# Designing a minibinder for a Chloroflexota acetyltransferase

The target is a GCN5-related N-acetyltransferase from Chloroflexota, and the sequence used here may represent one domain of it.

Target sequence: MSYERQEAQPQTEKQYVFNIVGEQVALGPVHLDLTTPLHRWLNDFEVTLLSGDPLMPKSLEETRAEIEREAGGERQNHVGFIIYEHTTMRMIGIAELRQINHIHRNATYGILIGEKDCWHKGYGTETTRLILDYGFTVLGLHNVVLHTYSYNIAAQRAYTKAGFRVVGTRREAWCWGGQFYDEIIMECLSSEFESINKPIIQLPGSK

Starting binder, 76 residues: MAEDFKFYLWYTDKNGDLKLAEYDFDGNLLKVYSDLDEANDALKSDYAKYSDEELDKYEAEMEKKMEALYGPDWRR

Predicted starting complex, target first:
């Protein structure tokens, strides 16, 4: 698997830069073109109910400001990627490692796939594997944690397939629609991650 | 074959203990795991038998069966 990067072509066709190219998805830096689709995803309660983002209206101005801050490198202890569908190069979501603690070598993982026609295609699983590989082999992390919800069975499956294990719950920690739901806590340790011996990101010319 | 497919749900029992329920493809409860390591190992092993496309197809069918058997709030 090769690491691929392209410069934007200013006159005729926008080309995005990718840090990590998988089989089904590619991951690249956050940029302002994300504003329109992210604004739509964050105002789709079907999306945010599963991702855990607030079930609240979000303005285009708020969305742009957040992206400008991230694209300008202003976020500490945070690494974010745009997720692209490899065959179409359409932006389909975002993934991140946040609350990165370099002393204790841990972070929190998050993902949102906002294009619903891209759900249930293995994109979440592949993105998660790629981010775990990056976090363990490039950032030197040891423990990556995530939080999901009892009703989000598809996400639980995707995380399990990517290498996460359930370690506990926060009982009735999520509330909407007059109901309480458990928050499920999952972790992946670098010592348990199967692709660490064959990292996706390697020295040029490595065997 | 779909009939070997197992469907899994994490839940918290009355005592606040985290459990994993395992159902057969007909929606019958087969087993409840109380040991988290055993539960996680079972999930990893079982999911490895199937492609993502197969898992999506079988789970969609299972969700219909679970709703029919246990009602619209079966995820709780």
């Amino acid at each position: 698997m090769s690491y691929e990067r392209q410069e934007a072509q200013p006159q005729t066709e926008k080309q995005y830069v990718f840090n990590i190219v998988g089989e089904q998805v590619a991951l690249g830096p956050v940029h302002l073109d994300l504003t329109t689709p992210l604004h739509r995803w964050l105002n789709d309660f079907e999306v945010t109910l599963l991702s855990g983002d607030p079930l609240m209206p979000k303005s285009l101005e708020e969305t742009r400001a957040e992206i400008e801050r991230e694209a300008g490198g202003e976020r500490q202890n945070h690494v974010g990627f745009i997720i692209y569908e490899h065959t179409t190069m359409r932006m389909i979501g975002i993934a991140e490692l946040r609350q990165i603690n370099h002393i204790h070598r841990n972070a929190t993982y998050g993902i949102l796939i906002g294009e619903k026609d891209c759900w249930h295609k293995g994109y979440g699983t592949e993105t998660t594997r790629l981010i775990l590989d990056y976090g363990f082999t490039v950032l030197g992390l040891h423990n990556v944690v995530l939080h999901t919800y009892s009703y989000n069975i598809a996400a639980q499956r995707a995380y399990t397939k990517a290498g996460f294990r359930v370690v506990g719950t926060r009982r009735e920690a999520w509330c909407w629609g007059g109901q309480f739901y458990d928050e499920i806590i999952m972790e992946c340790l670098s010592s348990e991650f199967e692709s660490i011996n064959k990292p996706i990101i390697q020295l040029p010319g490595s065997k | 074959m779909a009939e070997d497919f197992k469907f899994y749900l994490w839940y918290t029992d009355k005592n606040g203990d985290l459990k994993l329920a395992e159902y057969d493809f007909d929606g019958n409860l087969l087993k409840v795991y109380s040991d988290l390591d055993e539960a996680n190992d079972a999930l990893k092993s079982d999911y490895a038998k199937y492609s993502d496309e197969e898992l999506d197809k079988y789970e969609a069918e299972m969700e219909k069966k679970m709703e029919a058997l246990y009602g619209p709030d079966w995820r709780r």

The site on the target spans a helix bearing Ile153, Arg157 and Lys161, a strand running from Arg165 to Thr169, and neighboring loops. All structures and binding effects here are model predictions, so experiments might show something different.

Each trial is compared with the running best, initially the starting binder. Replaced residues always belong to the binder.

## Trial 1

Does Leu18→Phe + Leu43→Lys + Lys44→Arg make this a better binder?

Prediction: No, a far worse one, and the starting binder stays. On the second strand, Phe18 keeps leucine's contacts with target Gly168 and Thr169 and adds Val166 and Ile184. In the first helix, Lys43 only grazes the target, as leucine did. Arg44 gains a hydrogen bond to the backbone of target Phe164 but sits near target Arg165, where repulsion may outweigh the added packing.

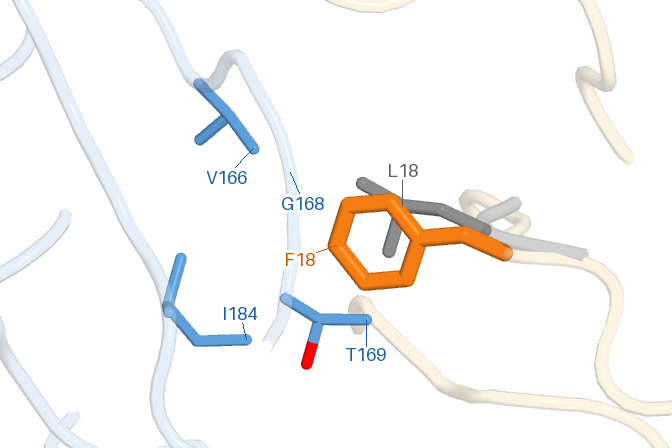
Leu18→Phe beside target Val166, Gly168, Thr169 and Ile184, with the old side chain gray, the new one orange and target residues blue. These views use one predicted model apiece and draw its polar contacts as dashes; the text counts only contacts that most of the models share.

## Trial 2

What is the binding outcome of Asp56→Lys + Glu59→Lys?

Prediction: A large reduction, so the pair is dropped. Both acids, on the second helix, form salt bridges with target Arg157. The lysines lose these and lie against target His120. Bringing two positive charges to an already basic surface probably explains the decline.

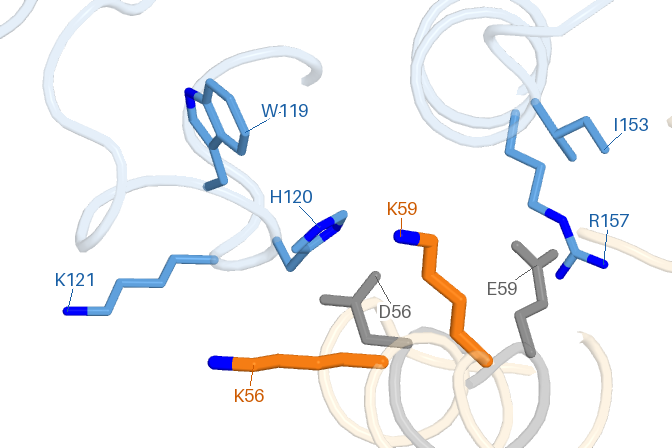
Asp56→Lys + Glu59→Lys near target His120, Lys121, Ile153 and Arg157.

## Trial 3

Can Trp10→Phe + Thr12→Ile be regarded as beneficial for engaging the target?

Prediction: No, it is detrimental and is not kept. On the first strand, Phe10 rests on target Val166 as tryptophan did. Ile12 keeps the contact with target Arg171 and adds Thr169, but has no hydroxyl to continue threonine's hydrogen bond to target Asp182. That lost bond or the smaller ring could be responsible.

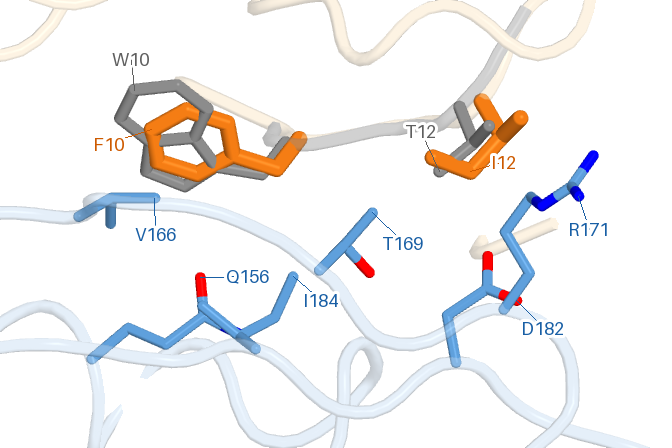
Trp10→Phe + Thr12→Ile with target Val166, Thr169, Arg171 and Asp182.

## Trial 4

Does Asp56→Ser + Glu63→Met improve the binder?

Prediction: Yes, it does, and this becomes the running best. Ser56 gives up the salt bridge to target Arg157 but hydrogen-bonds to target His120. Binder Asp52 now pairs with Arg157 and also bonds to target Thr125, while the backbone of binder Tyr50 bonds to target Lys161. Met63 brushes target Ile153, where glutamate had no steady contact. The small serine may let this polar network settle, though neither replacement is tested alone.

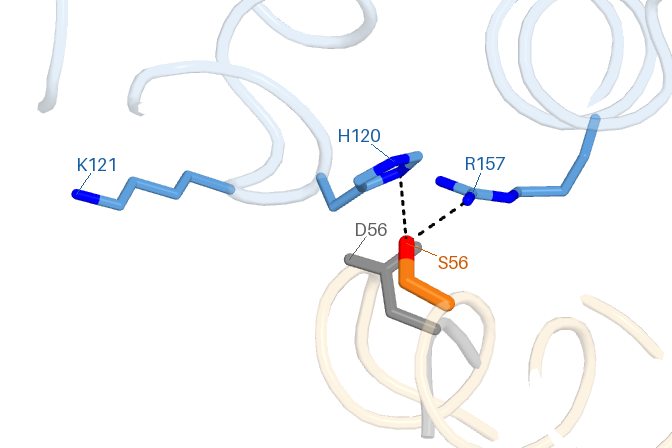
Asp56→Ser beside target His120, Lys121 and Arg157.

## Trial 5

What happens to binding with Asp52→Asn + Glu53→Lys?

Prediction: A reduction, leaving the trial 4 design in place. At the start of the second helix, Asp52 bridges to target Arg157 and Lys161. Neutral Asn52 hydrogen-bonds to Lys161 but loses both salt bridges and the bond to target Thr125. Lys53 leaves target Lys121, where glutamate rested, and just reaches His120. This basic patch appears to prefer acidic partners.

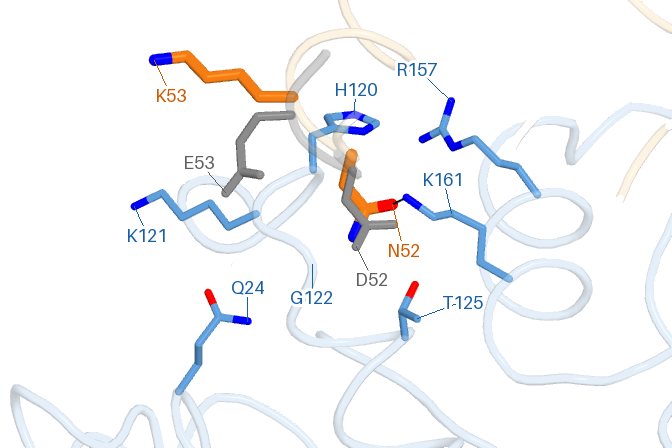
Asp52→Asn + Glu53→Lys near target Lys121, Thr125, Arg157 and Lys161.

## Trial 6

Is Glu53→Leu + Asp73→Phe beneficial for target engagement?

Prediction: No, it is detrimental, and both are discarded. Leu53 loses the contact with target Lys121. In the binder's tail, Phe73 lies against target Gln179 in place of aspartate's hydrogen bond. Binder Asp52 also loses its links to target Thr125 and Arg157. Hydrophobic side chains seem poor substitutes at these polar edges.

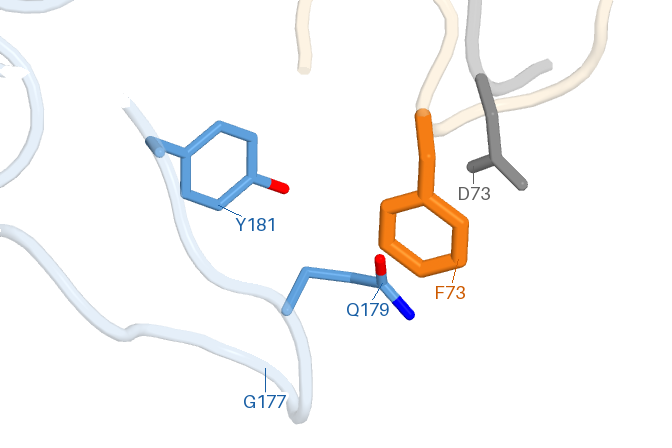
Asp73→Phe beside target Gly177, Gln179 and Tyr181.

## Trial 7

Does Asp37→Val + Asp52→Gly + Glu53→Gly yield a better binder?

Prediction: No, a much worse one, so the running best stands. Val37, in the first helix, cannot keep aspartate's salt bridge to target Arg165. Gly52 retains only a faint contact with target Lys161, and Gly53 has no steady contact. Removing three acids probably costs attraction in two separate places, and adjacent glycines may also loosen the helix.

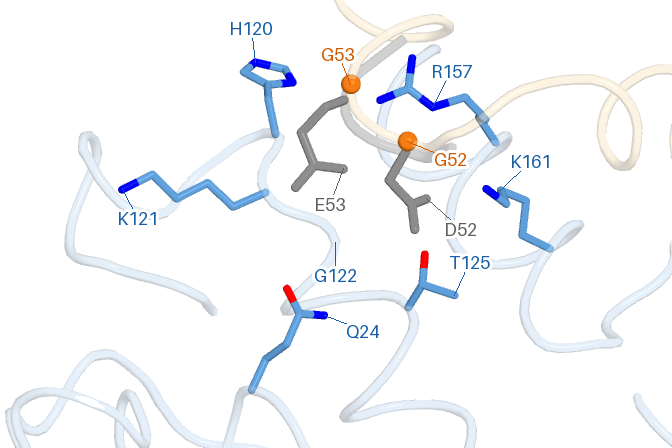
Asp52→Gly + Glu53→Gly near target Lys121, Thr125, Arg157 and Lys161.

## Trial 8

How does binding respond to Asp46→Ala + Met63→Glu?

Prediction: No meaningful shift, and the pair is not adopted. Position 46 has no steady target contact with either side chain, and Glu63 skims target Ile153 just as methionine did. Binder Arg75 loses its contacts with target Tyr151 and Ile153 at no evident cost. The result suggests that serine, more than methionine, mattered in trial 4.

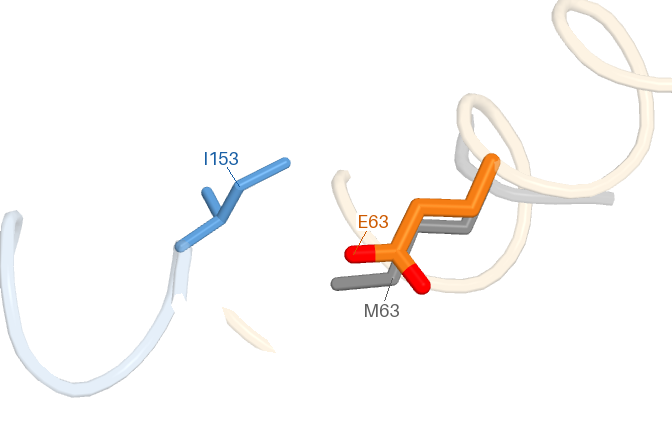
Met63→Glu beside target Ile153.

## Trial 9

Can Tyr47→Glu + Trp74→Arg be considered helpful for engagement?

Prediction: No, it is strongly detrimental and is set aside. Tyr47, in the first helix, lies across target Arg157, Thr160 and Lys161. Glu47 contacts only Lys161, adding a hydrogen bond to its backbone. In the tail, Arg74 loses tryptophan's contact with target Ile153. Binder Asp52 also loses its bridge to Arg157. Even beside basic residues, an acid apparently cannot stand in for broad aromatic packing, though the two losses cannot be separated.

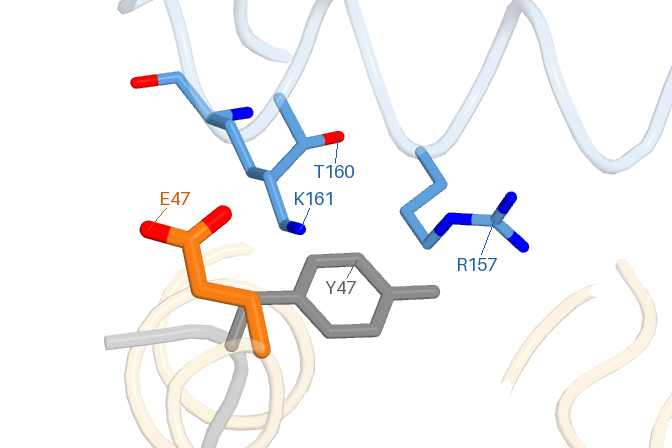
Tyr47→Glu with target Arg157, Thr160 and Lys161.

## Trial 10

Does Leu9→Lys + Met63→Glu make a better binder?

Prediction: Yes, it does, and both are carried forward. On the first strand, Lys9 lies against target Ile153, which leucine only grazes in the trial 4 design. Position 63 remains marginal. Binder Glu59 gains contact with Ile153 while Trp74 and Arg75 lose it, and the backbones of Arg75 and Arg76 bond to target Ser150. Since Met63→Glu was part of a neutral trial, Lys9 is the likelier contributor, perhaps through the reach of its long carbon chain.

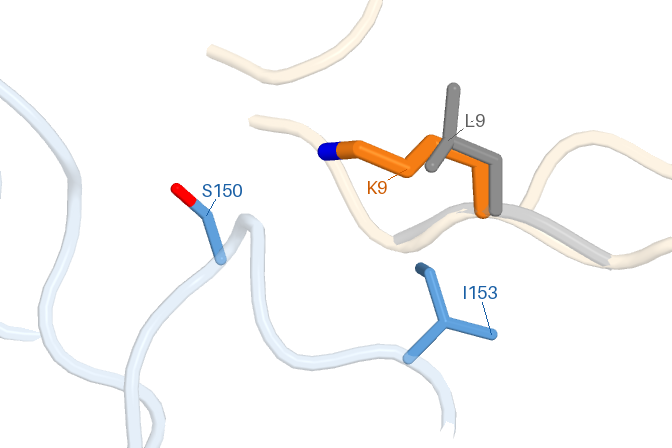
Leu9→Lys near target Ser150 and Ile153.

## Trial 11

What is the effect on binding of Phe5→Tyr + Asn28→Lys + Tyr58→Leu?

Prediction: No meaningful shift, so the trial 10 design continues. Positions 5 and 28 are in loops and position 58 is in the second helix. None touches the target steadily before or after, which fits the unchanged outcome.

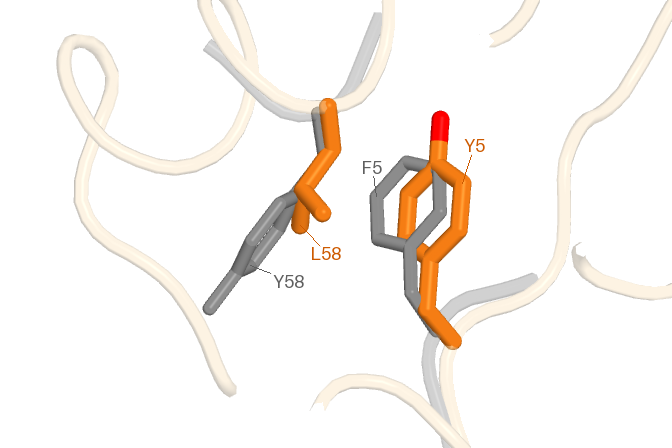
Phe5→Tyr + Tyr58→Leu, with no target residue close enough to draw.

## Trial 12

Can Phe5→Tyr + Leu43→Met + Glu67→Asp be regarded as beneficial for engagement?

Prediction: Yes, it is beneficial, and all three join the running best. Tyr5 and Asp67 stay clear of the target, and Met43 touches target Thr160 as lightly as leucine did. Binder Trp74 regains its contact with target Ile153, but the replaced residues' own contacts do not explain the gain.

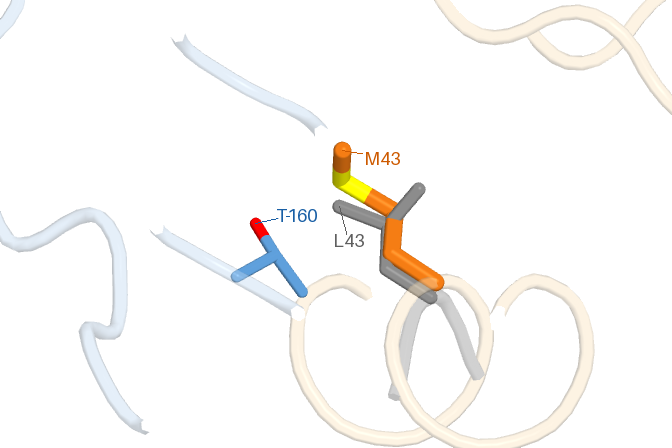
Leu43→Met beside target Thr160.

## Trial 13

Does Tyr50→Trp + Glu63→Lys make this binder better?

Prediction: No, it makes it worse, and the trial 12 design stays. In the loop between the helices, Trp50 keeps the backbone hydrogen bond to target Lys161, so its larger ring adds no contact. Lys63 sits more firmly on target Ile153, but binder Trp74 loses that residue and Ser56 loses a hydrogen bond to target Arg157. Extra positive charge near the basic target helix may be unfavorable.

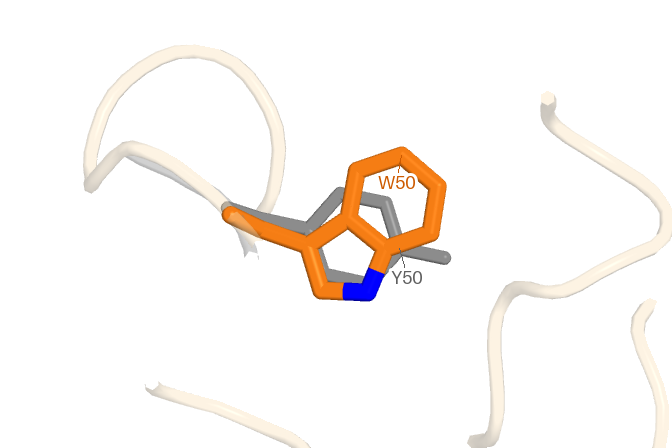
Tyr50→Trp, with no target residue near enough to be shown.

## Trial 14

What is the binding outcome of Phe7→Tyr + Asp52→Leu + Glu59→Leu?

Prediction: A large reduction, and none is retained. Tyr7 meets target Ile153 as phenylalanine did. Leu52 packs against target Gly122, Thr125 and Lys161, and Leu59 against Ile153, Ala154 and Arg157, but all the salt bridges from these two positions disappear. Hydrophobic contact apparently cannot repay the lost charge pairing.

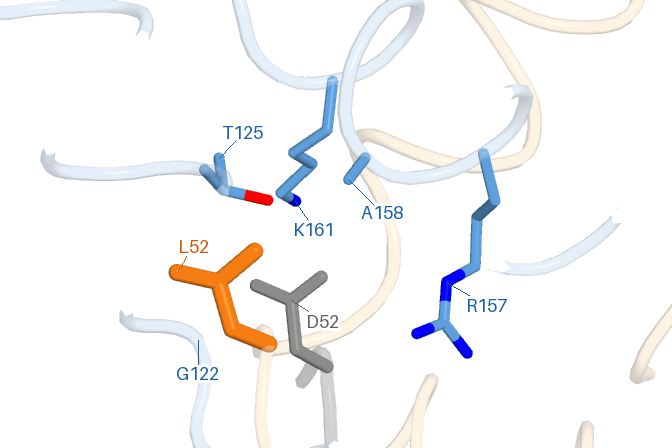
Asp52→Leu among target Gly122, Thr125, Arg157, Ala158 and Lys161.

## Trial 15

Is Leu55→Lys + Asp73→Glu good for target engagement?

Prediction: No, it is highly detrimental, so the running best is unchanged. Leu55, on the second helix, rests against target Arg157 and Lys161. Lys55 keeps only the Arg157 contact and brings a positive charge close to it, a likely source of repulsion. Glu73 also loses aspartate's slight contact with target Gln179.

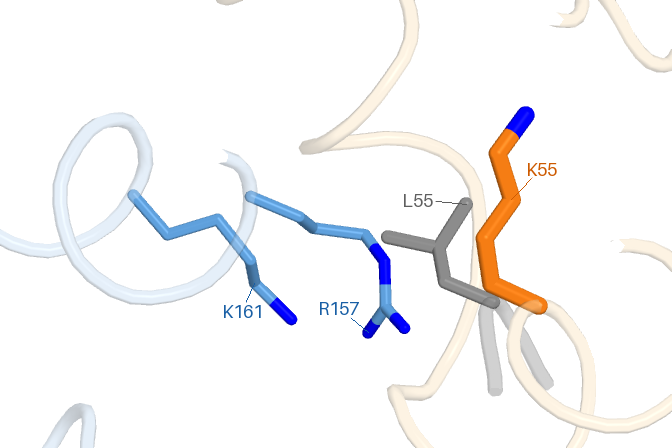
Leu55→Lys beside target Arg157 and Lys161.

## Trial 16

Does Glu59→Lys + Arg76→Val produce a better binder?

Prediction: No, a worse one, and the pair is dropped. Lys59 touches target Ile153 and Ala154 but loses the salt bridge to Arg157. At the binder's end, Val76 keeps the backbone bond to target Ser150 and touches Gln179. It gives up arginine's salt bridge to target Glu172, hydrogen bond to the Phe180 backbone and packing against Tyr181. Either lost charge pair could account for the decline.

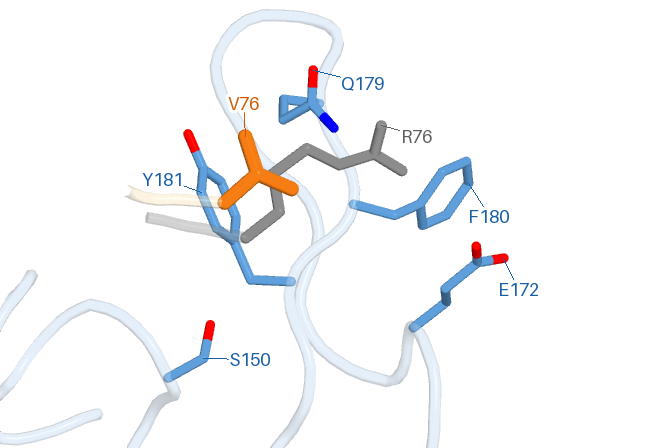
Arg76→Val near target Ser150, Glu172, Gln179, Phe180 and Tyr181.

## What this target wants from a binder

The overall best is the trial 12 design, carrying Phe5→Tyr + Leu9→Lys + Leu43→Met + Asp56→Ser + Glu67→Asp. It is predicted to bind far better than the start, with a confidently modelled interface.

Final binder: MAEDYKFYKWYTDKNGDLKLAEYDFDGNLLKVYSDLDEANDAMKSDYAKYSDEELSKYEAEMEKKMDALYGPDWRR

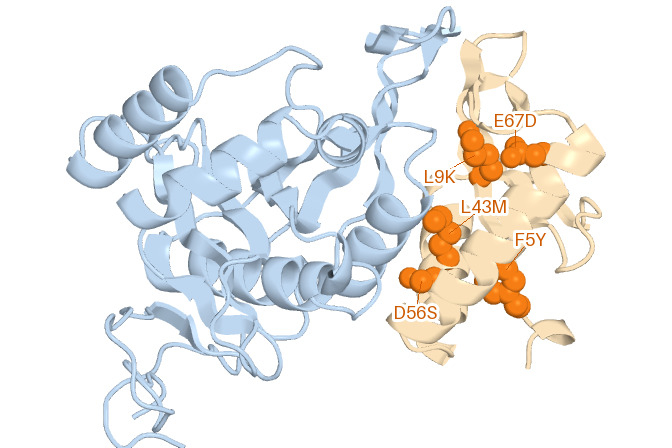
The whole final complex, with the target pale blue, the binder pale orange and side chains that differ from the start as orange spheres.

The predictions favor acids facing the target's basic residues: binder Asp52 and Glu59 at Arg157, Asp52 also at Lys161, Glu53 at Lys121, and Asp37 and Asp41 at Arg165. Within that network, they favor a small polar serine at 56, bonding to target His120 and Arg157. Positive charge has a place where the target offers an acid, with binder Arg76 meeting Glu172 and Lys44 meeting Glu194.

They also favor aromatic or aliphatic packing from binder Tyr47 and Leu55 against target Arg157 and Lys161, Phe7 and Trp74 against Ile153, and Trp10, Leu18 and Leu36 along the target strand. Beside these, the hydroxyl of binder Thr12 bonds to target Asp182.

The modelled outcomes argue against adding positive charge near target Arg157, Lys161 or Arg165, swapping salt-bridging acids for hydrophobic residues or glycine, and replacing aromatic contacts with charged side chains. Because replacements are tested in groups, these broad patterns are better supported than the role of any single residue.